Researcher: A tryptophan stands out in this helical site, next to a stretch of leucines and phenylalanines bordered by charges. The target is a bAvd-like domain-containing protein from the Parcubacteria group, possibly just one domain of it.

Target sequence: MWHGYRNDFPKSSRYTLGDKIDSTFIHILECLFIASYQSKTEKLPMIRVAVRKTDVLKFFLRVAWELRALDNRKYALLSEKTDELGRMIGGWKKGLESKTPAR

Starting minibinder: DEEEEDEEEEAEMEEQLIAALQVMKEILELLLEIVEEEQEESEDEEELEELKTRILFLLALIEIIIKPIPAKIPKIKNKS

Structure prediction before any mutation:
């Protein structure tokens, strides 16, 4: 009886959101990879971008959950891992900032 | 002095990169499970197959990036 909510959302909207999630994921990977080749002072701008893209990834996952493309359990698992990723990249950012303290 | 700092920085950077890539791999594995479960509940949809293919491609890219790091393992000693 209540299965109608899955039929109410266009399938194209769910796949478009999947594309956004994948694209954001690629951008994070690119930022981290490029940062690995840069000097200490040049790493920080790329790591800052990676932090922002991780927040964008979390946003798209939240949107997917609100649109019921992700159930509560799947969203909770993904949120746990994306939060872990954000803490790791954020820790890297803080490490770089402490080595170049004042501007 | 500079060579010691550069080596320590490179080791720290590689550890951070590997750790982040391993978490990214775990995220992709969860996304793959989600797509595969949607394929079982839906009749075959070409769009789900495309999304699965992209996820598999990203997993393969991460595996390639991680693999160059085994050079950190000490030289092999003959155990036998």

Modeller: That is the target's W92, and the binder meets the site with two helices. All structures and binding effects here are computed, not measured.

Researcher: In the first step, how does M13D, V23T, M24L and L31F rank against the starting design?

Modeller: About level in predicted binding, so the start stays. All sit in helix 1. Binder D13 adds a salt bridge to target K43 and a hydrogen bond to W92, while T23 keeps valine's partners. Binder L24 loses target L85, and F31 trades target L78 for I21 and F25. Gains and losses may cancel.

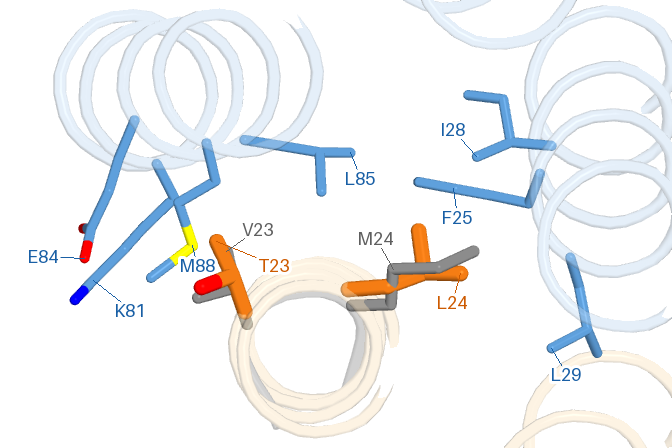
M24L and V23T near target F25, L29, L85 and M88, with old side chains gray, new ones orange and target residues blue. Each close-up shows one of several predicted models, with close polar atoms joined by dashes; a bond that most other predictions lack is treated as absent in the text.

Researcher: Is E38F, in helix 1, a gain-of-binding substitution?

Modeller: Yes, it is predicted to gain, and it is carried forward. Binder E38 and E41 both lose salt bridges to target R6, but the new ring lies against target R14 and A69. Covering that surface seems worth more than the exposed charge pairs.

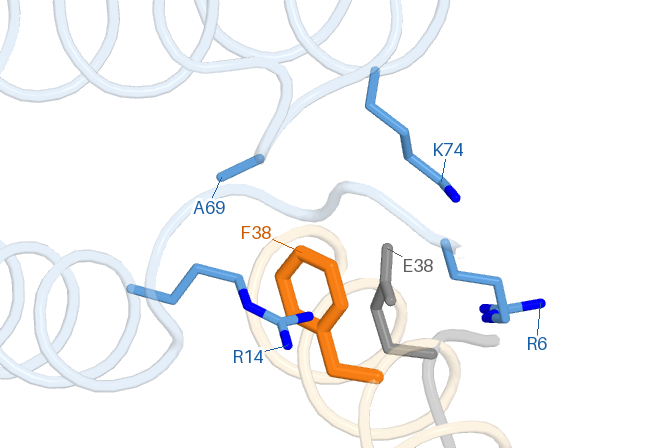
E38F with target R6, R14, A69 and K74.

Researcher: Does E9N with I65T improve, impair or maintain binding?

Modeller: It likely maintains it, so neither is kept. In helix 1, binder N9 replaces a salt bridge to target K99 with a hydrogen bond. In helix 2, binder T65 touches target F33 instead of L29. Both exchanges look roughly even.

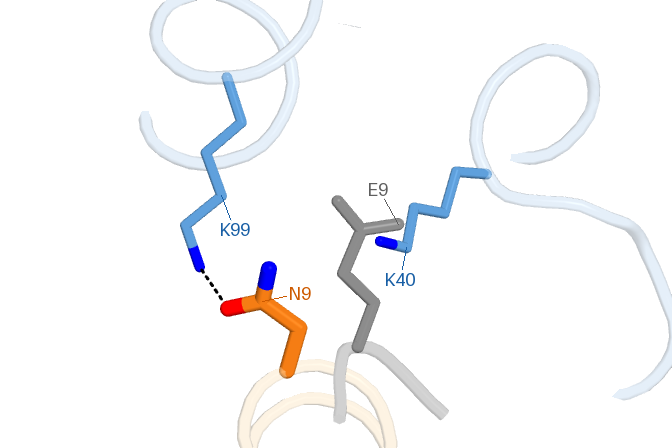
E9N with target K40 and K99.

Researcher: Which way does binding move with E12R and V23Y?

Modeller: Sharply downward in the prediction. Binder R12 gives up the salt bridge to target K99 and brings a like charge instead. Binder Y23 still meets target E84, L85 and M88 but loses K81, and may be too bulky. Either could be responsible.

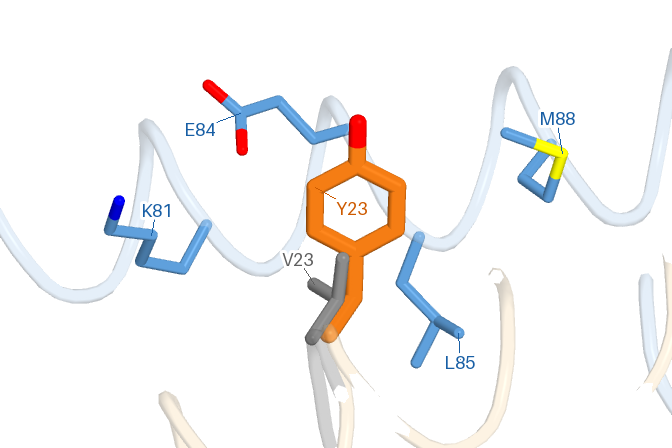
V23Y with target K81, E84, L85 and M88.

Researcher: Does E47L, in helix 2, compromise binding?

Modeller: Yes, predicted binding falls. Glutamate and leucine both rest against target Y15, so the contacts don't explain the loss.

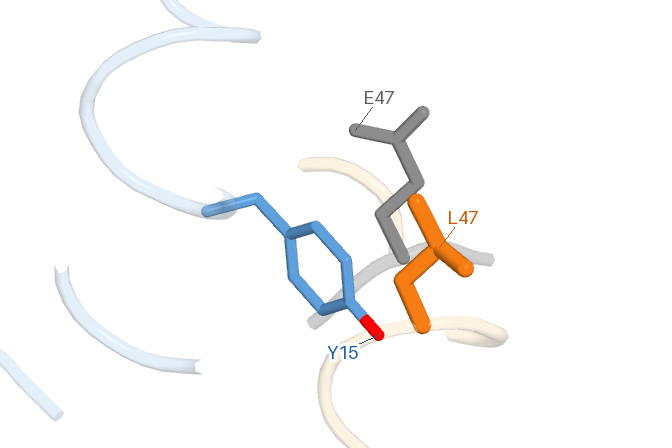
E47L with target Y15.

Researcher: Where does M13D, V23S, I65V and P68I rank?

Modeller: Above the best design so far, by prediction, so all four are kept. Binder D13 leaves target L96 but bonds with K43 and W92. Binder S23 retains only target L85 and M88, V65 reaches target F33 as well as L29, and position 68 has no lasting contact either way. M13D also appeared in a neutral step, so it cannot simply take the credit.

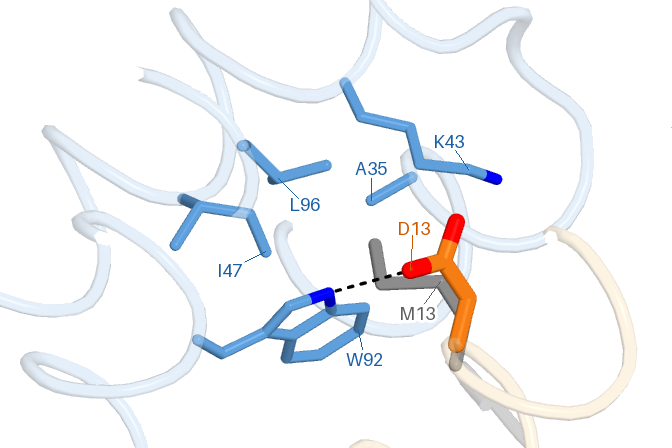
M13D with target K43, W92 and L96.

Researcher: Should M24L alone count as a gain?

Modeller: No, it is predicted to lose binding. Binder M24 nestles among target F25, I28, L29 and L85, and leucine lets go of L29. Flexible, unbranched methionine probably fits this hydrophobic patch better.

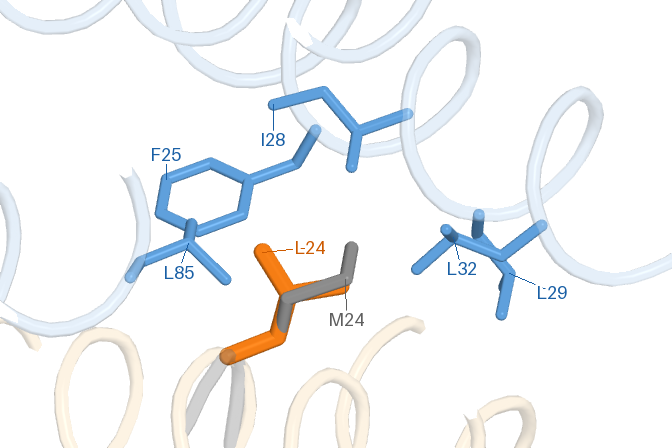
M24L with target F25, I28, L29 and L85.

Researcher: What is your estimate for L30T, in helix 1?

Modeller: Binding is likely maintained, and leucine stays. Threonine keeps target L78 and swaps L77 for K81. Binder E26 loses its salt bridge to that lysine, while binder E37 gains contact with target K74. The position seems to tolerate a smaller residue.

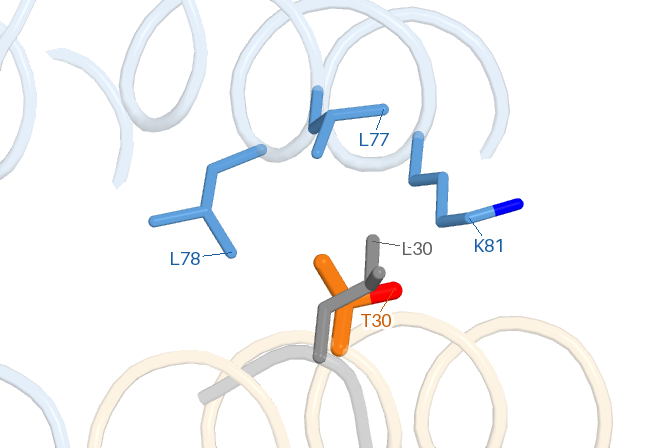
L30T with target L77, L78 and K81.

Researcher: In which direction do Q16W, M24Y, E26Q and L48W take binding?

Modeller: Neither way in the prediction, so none is kept. Binder W16 extends from target W92 to M88 and G91, and W48 reaches target R14. Binder Y24 keeps methionine's partners and hydrogen-bonds to the backbone of target F25. Binder Q26 sheds both attraction to target K81 and repulsion from E84. More contact need not mean a better design.

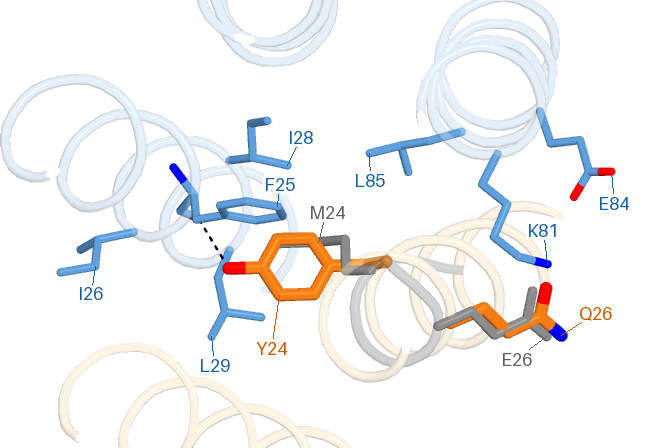
M24Y and E26Q with target F25, L29, K81 and E84.

Researcher: Is binding compromised by D13N, I34E, E47L and L58G?

Modeller: Yes, severely, as modelled. Binder N13 loses the salt bridge to target K43, and E34 leaves target L78 and brings its charge near D71. Binder G58 largely abandons target D22 and I26, and may loosen helix 2. Binder L47 adds target K11, but that substitution was already unfavorable alone. The blame can't be apportioned.

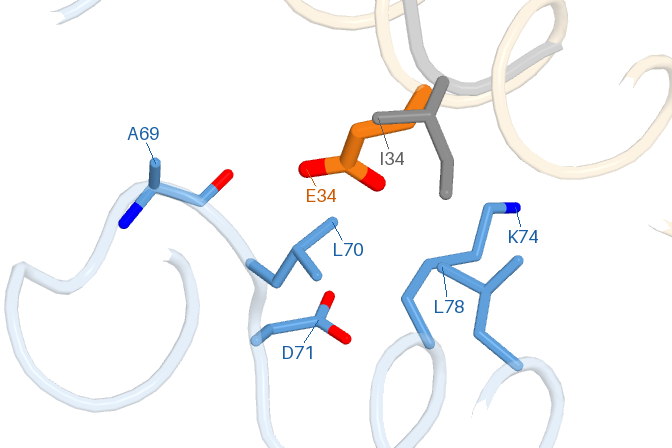
I34E with target L70, D71, K74 and L78.

Researcher: How does I55L, in helix 2, rank?

Modeller: Level in predicted binding, so isoleucine stays. Both side chains only graze target D22, which presumably leaves little to change.

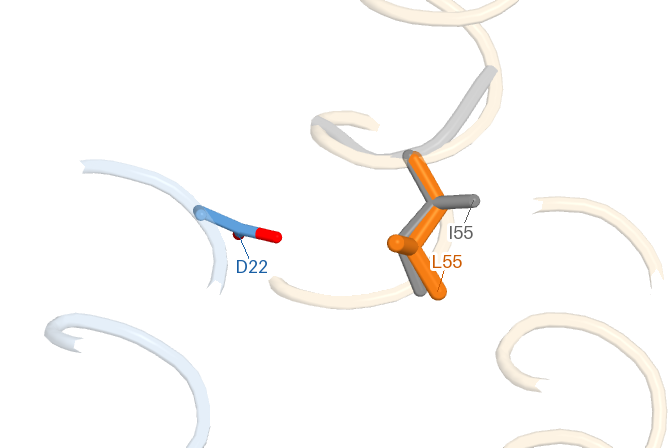
I55L with target D22.

Researcher: Do A20V and L31R, both in helix 1, amount to a gain?

Modeller: Yes, a predicted gain, and both are carried forward. Binder A20 only skimmed a hydrophobic hollow, where valine now reaches target I89. Binder R31 leaves target L78, lies along I21 and forms a salt bridge with D22, as binder R54 now does too. Better filling and charge pairing may both contribute.

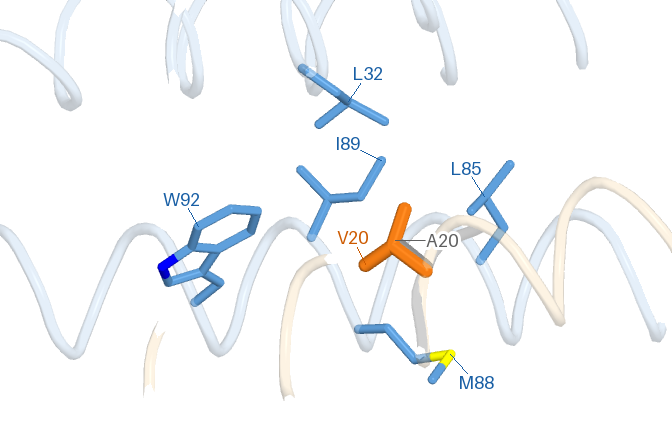
A20V with target L32, L85, M88, I89 and W92.

Researcher: Would D13R with L58A improve, impair or maintain binding?

Modeller: It likely impairs it. Binder R13 loses target K43 and W92 and sits near K40, a like charge. Binder A58 withdraws from target D22 and hardly reaches I26, and binder R54 loses its bridge to D22. Both substitutions plausibly cost something.

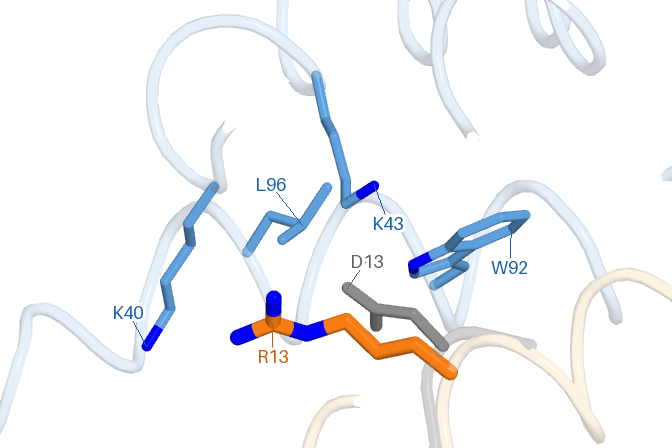
D13R with target K40, K43 and W92.

Researcher: Does K72Q, in helix 2, shift binding either way?

Modeller: No shift is predicted, and lysine stays. It hydrogen-bonds to the backbone of target S36 and leans on Y37, whereas glutamine only brushes them. Those contacts appear dispensable.

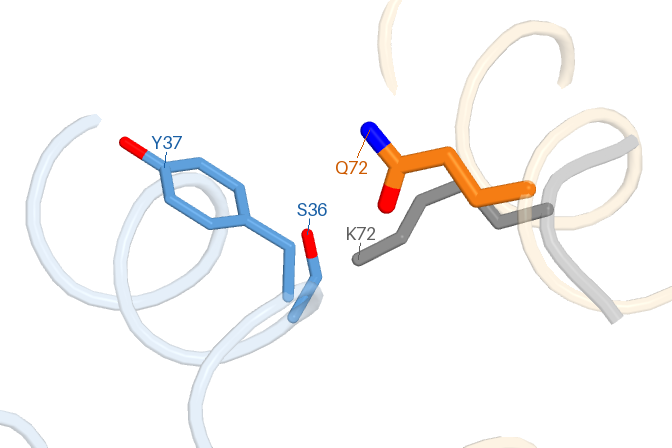
K72Q with target S36 and Y37.

Researcher: Do L17W, R31S, E47D and L61F compromise binding?

Modeller: Yes, the computed binding is weaker. Binder W17 adds target S36 to L32 and W92, while D47 and F61 keep target Y15 and L29 respectively. Binder S31 forfeits target I21 and the D22 salt bridge. That is a plausible cause, though binder D13 and V65 also lose contacts.

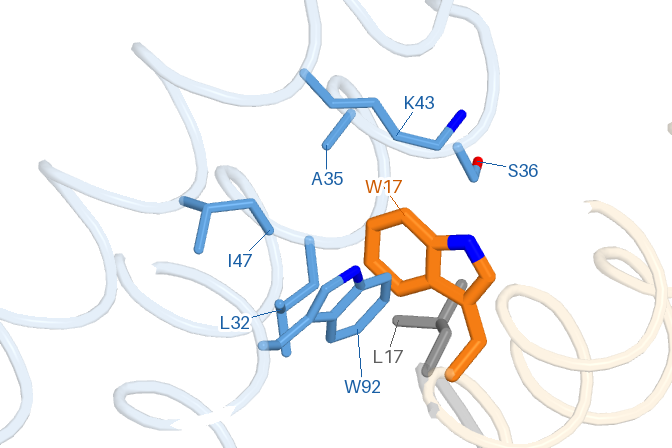
L17W with target L32, S36 and W92.

Researcher: How does E2P, L17G, R54K and L58T compare with the best design so far?

Modeller: It is predicted to rank higher, and all four are kept. Position 2, in a loop, stays off the interface. Binder G17 gives up most contact with target L32 and W92, but binder L21 and V20 take these up. Binder K54 keeps the bridge to target D19 and trades D22 for a hydrogen bond to Y15. Binder T58 leaves target I26 and hydrogen-bonds to D22. Polar pairing may suit this acidic patch, though no substitution is isolated.

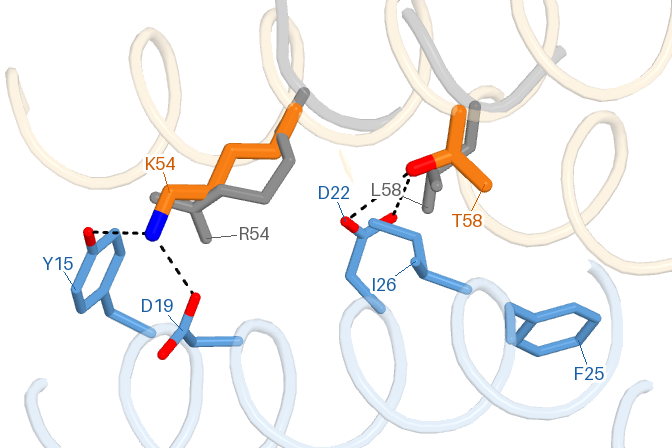
R54K and L58T with target Y15, D19, D22 and I26.

Researcher: Is the set Q16W, R31Y, K54R and T58R a gain?

Modeller: No, a large loss is predicted. Binder W16 again spreads over target M88 and G91. Binder Y31 loses the bonds to target D22 and the G18 backbone, R54 loses target Y15, and R58 trades its hydrogen bond to target D22 for contact with I26. Dismantling this polar network probably explains the drop.

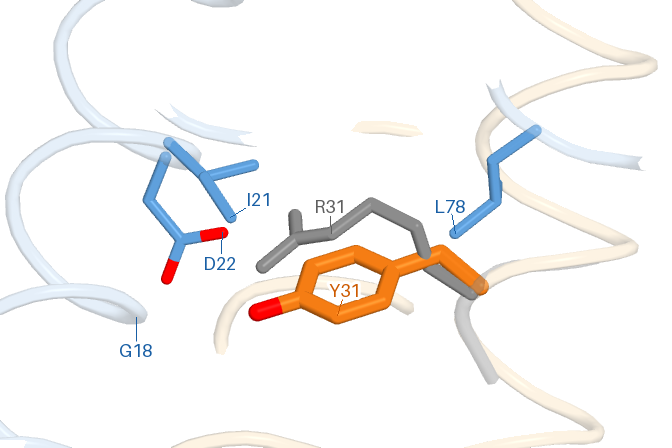
R31Y with target G18, I21, D22 and L78.

Researcher: What do you expect from I34Q, in helix 1?

Modeller: It likely impairs binding. Glutamine keeps target K74, adds L70 and hydrogen-bonds to the A69 backbone, but leaves L78. Glutamate lost that leucine too, suggesting the position prefers a hydrophobic side chain.

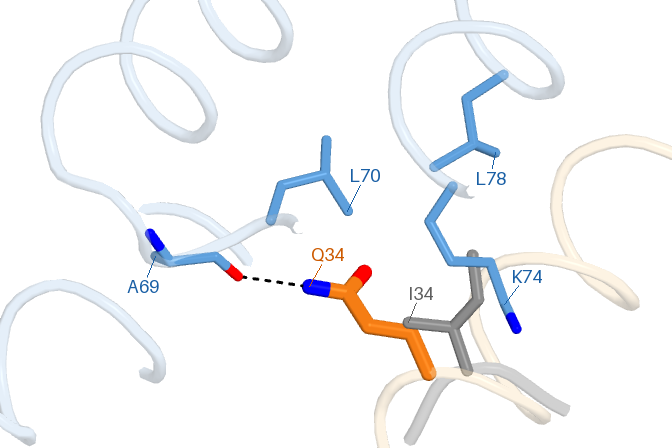
I34Q with target A69, L70, K74 and L78.

Researcher: Which design is best overall?

Modeller: The one from the E2P, L17G, R54K and L58T step, which also carries M13D, A20V, V23S, L31R, E38F, I65V and P68I. Its predicted binding is far better than the start's, and its modelled interface is confident.

Final sequence: DPEEEDEEEEAEDEEQGIAVLQSMKEILELRLEIVEEFQEESEDEEELEELKTKILFTLALIEIVIKIIPAKIPKIKNKS

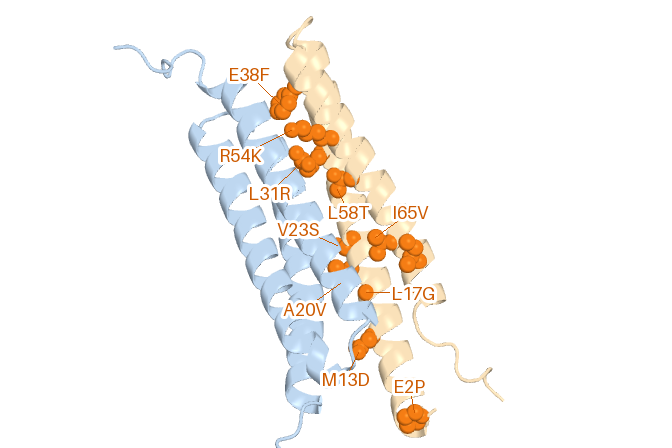
The final complex, with the target pale blue, the binder pale orange and side chains that differ from the start as orange spheres.

Researcher: So what does this target want from a binder?

Modeller: The predictions favor a hydrophobic face on helix 1. Binder M24 and I27 cover target F25 and L85, V20 fills the hollow by target I89, I34 meets target L78, and F38 lies against target R14. Single substitutions support the choices at 24, 34 and 38.

Around that face they favor matched polar groups, mostly on the evidence of combined substitutions. Binder E12 pairs with target K99, and D13 with target K43 and W92. Binder R31, K54 and T58 serve the patch around target D19 and D22. Binder E47 is also preferred to leucine, for unclear reasons.

They disfavor leucine at binder positions 24 and 47 and polar residues at 34. Less certainly, they argue against arginine at 12 or 13, tyrosine at 23, and giving up the bonds to target D22 from 31 and 58.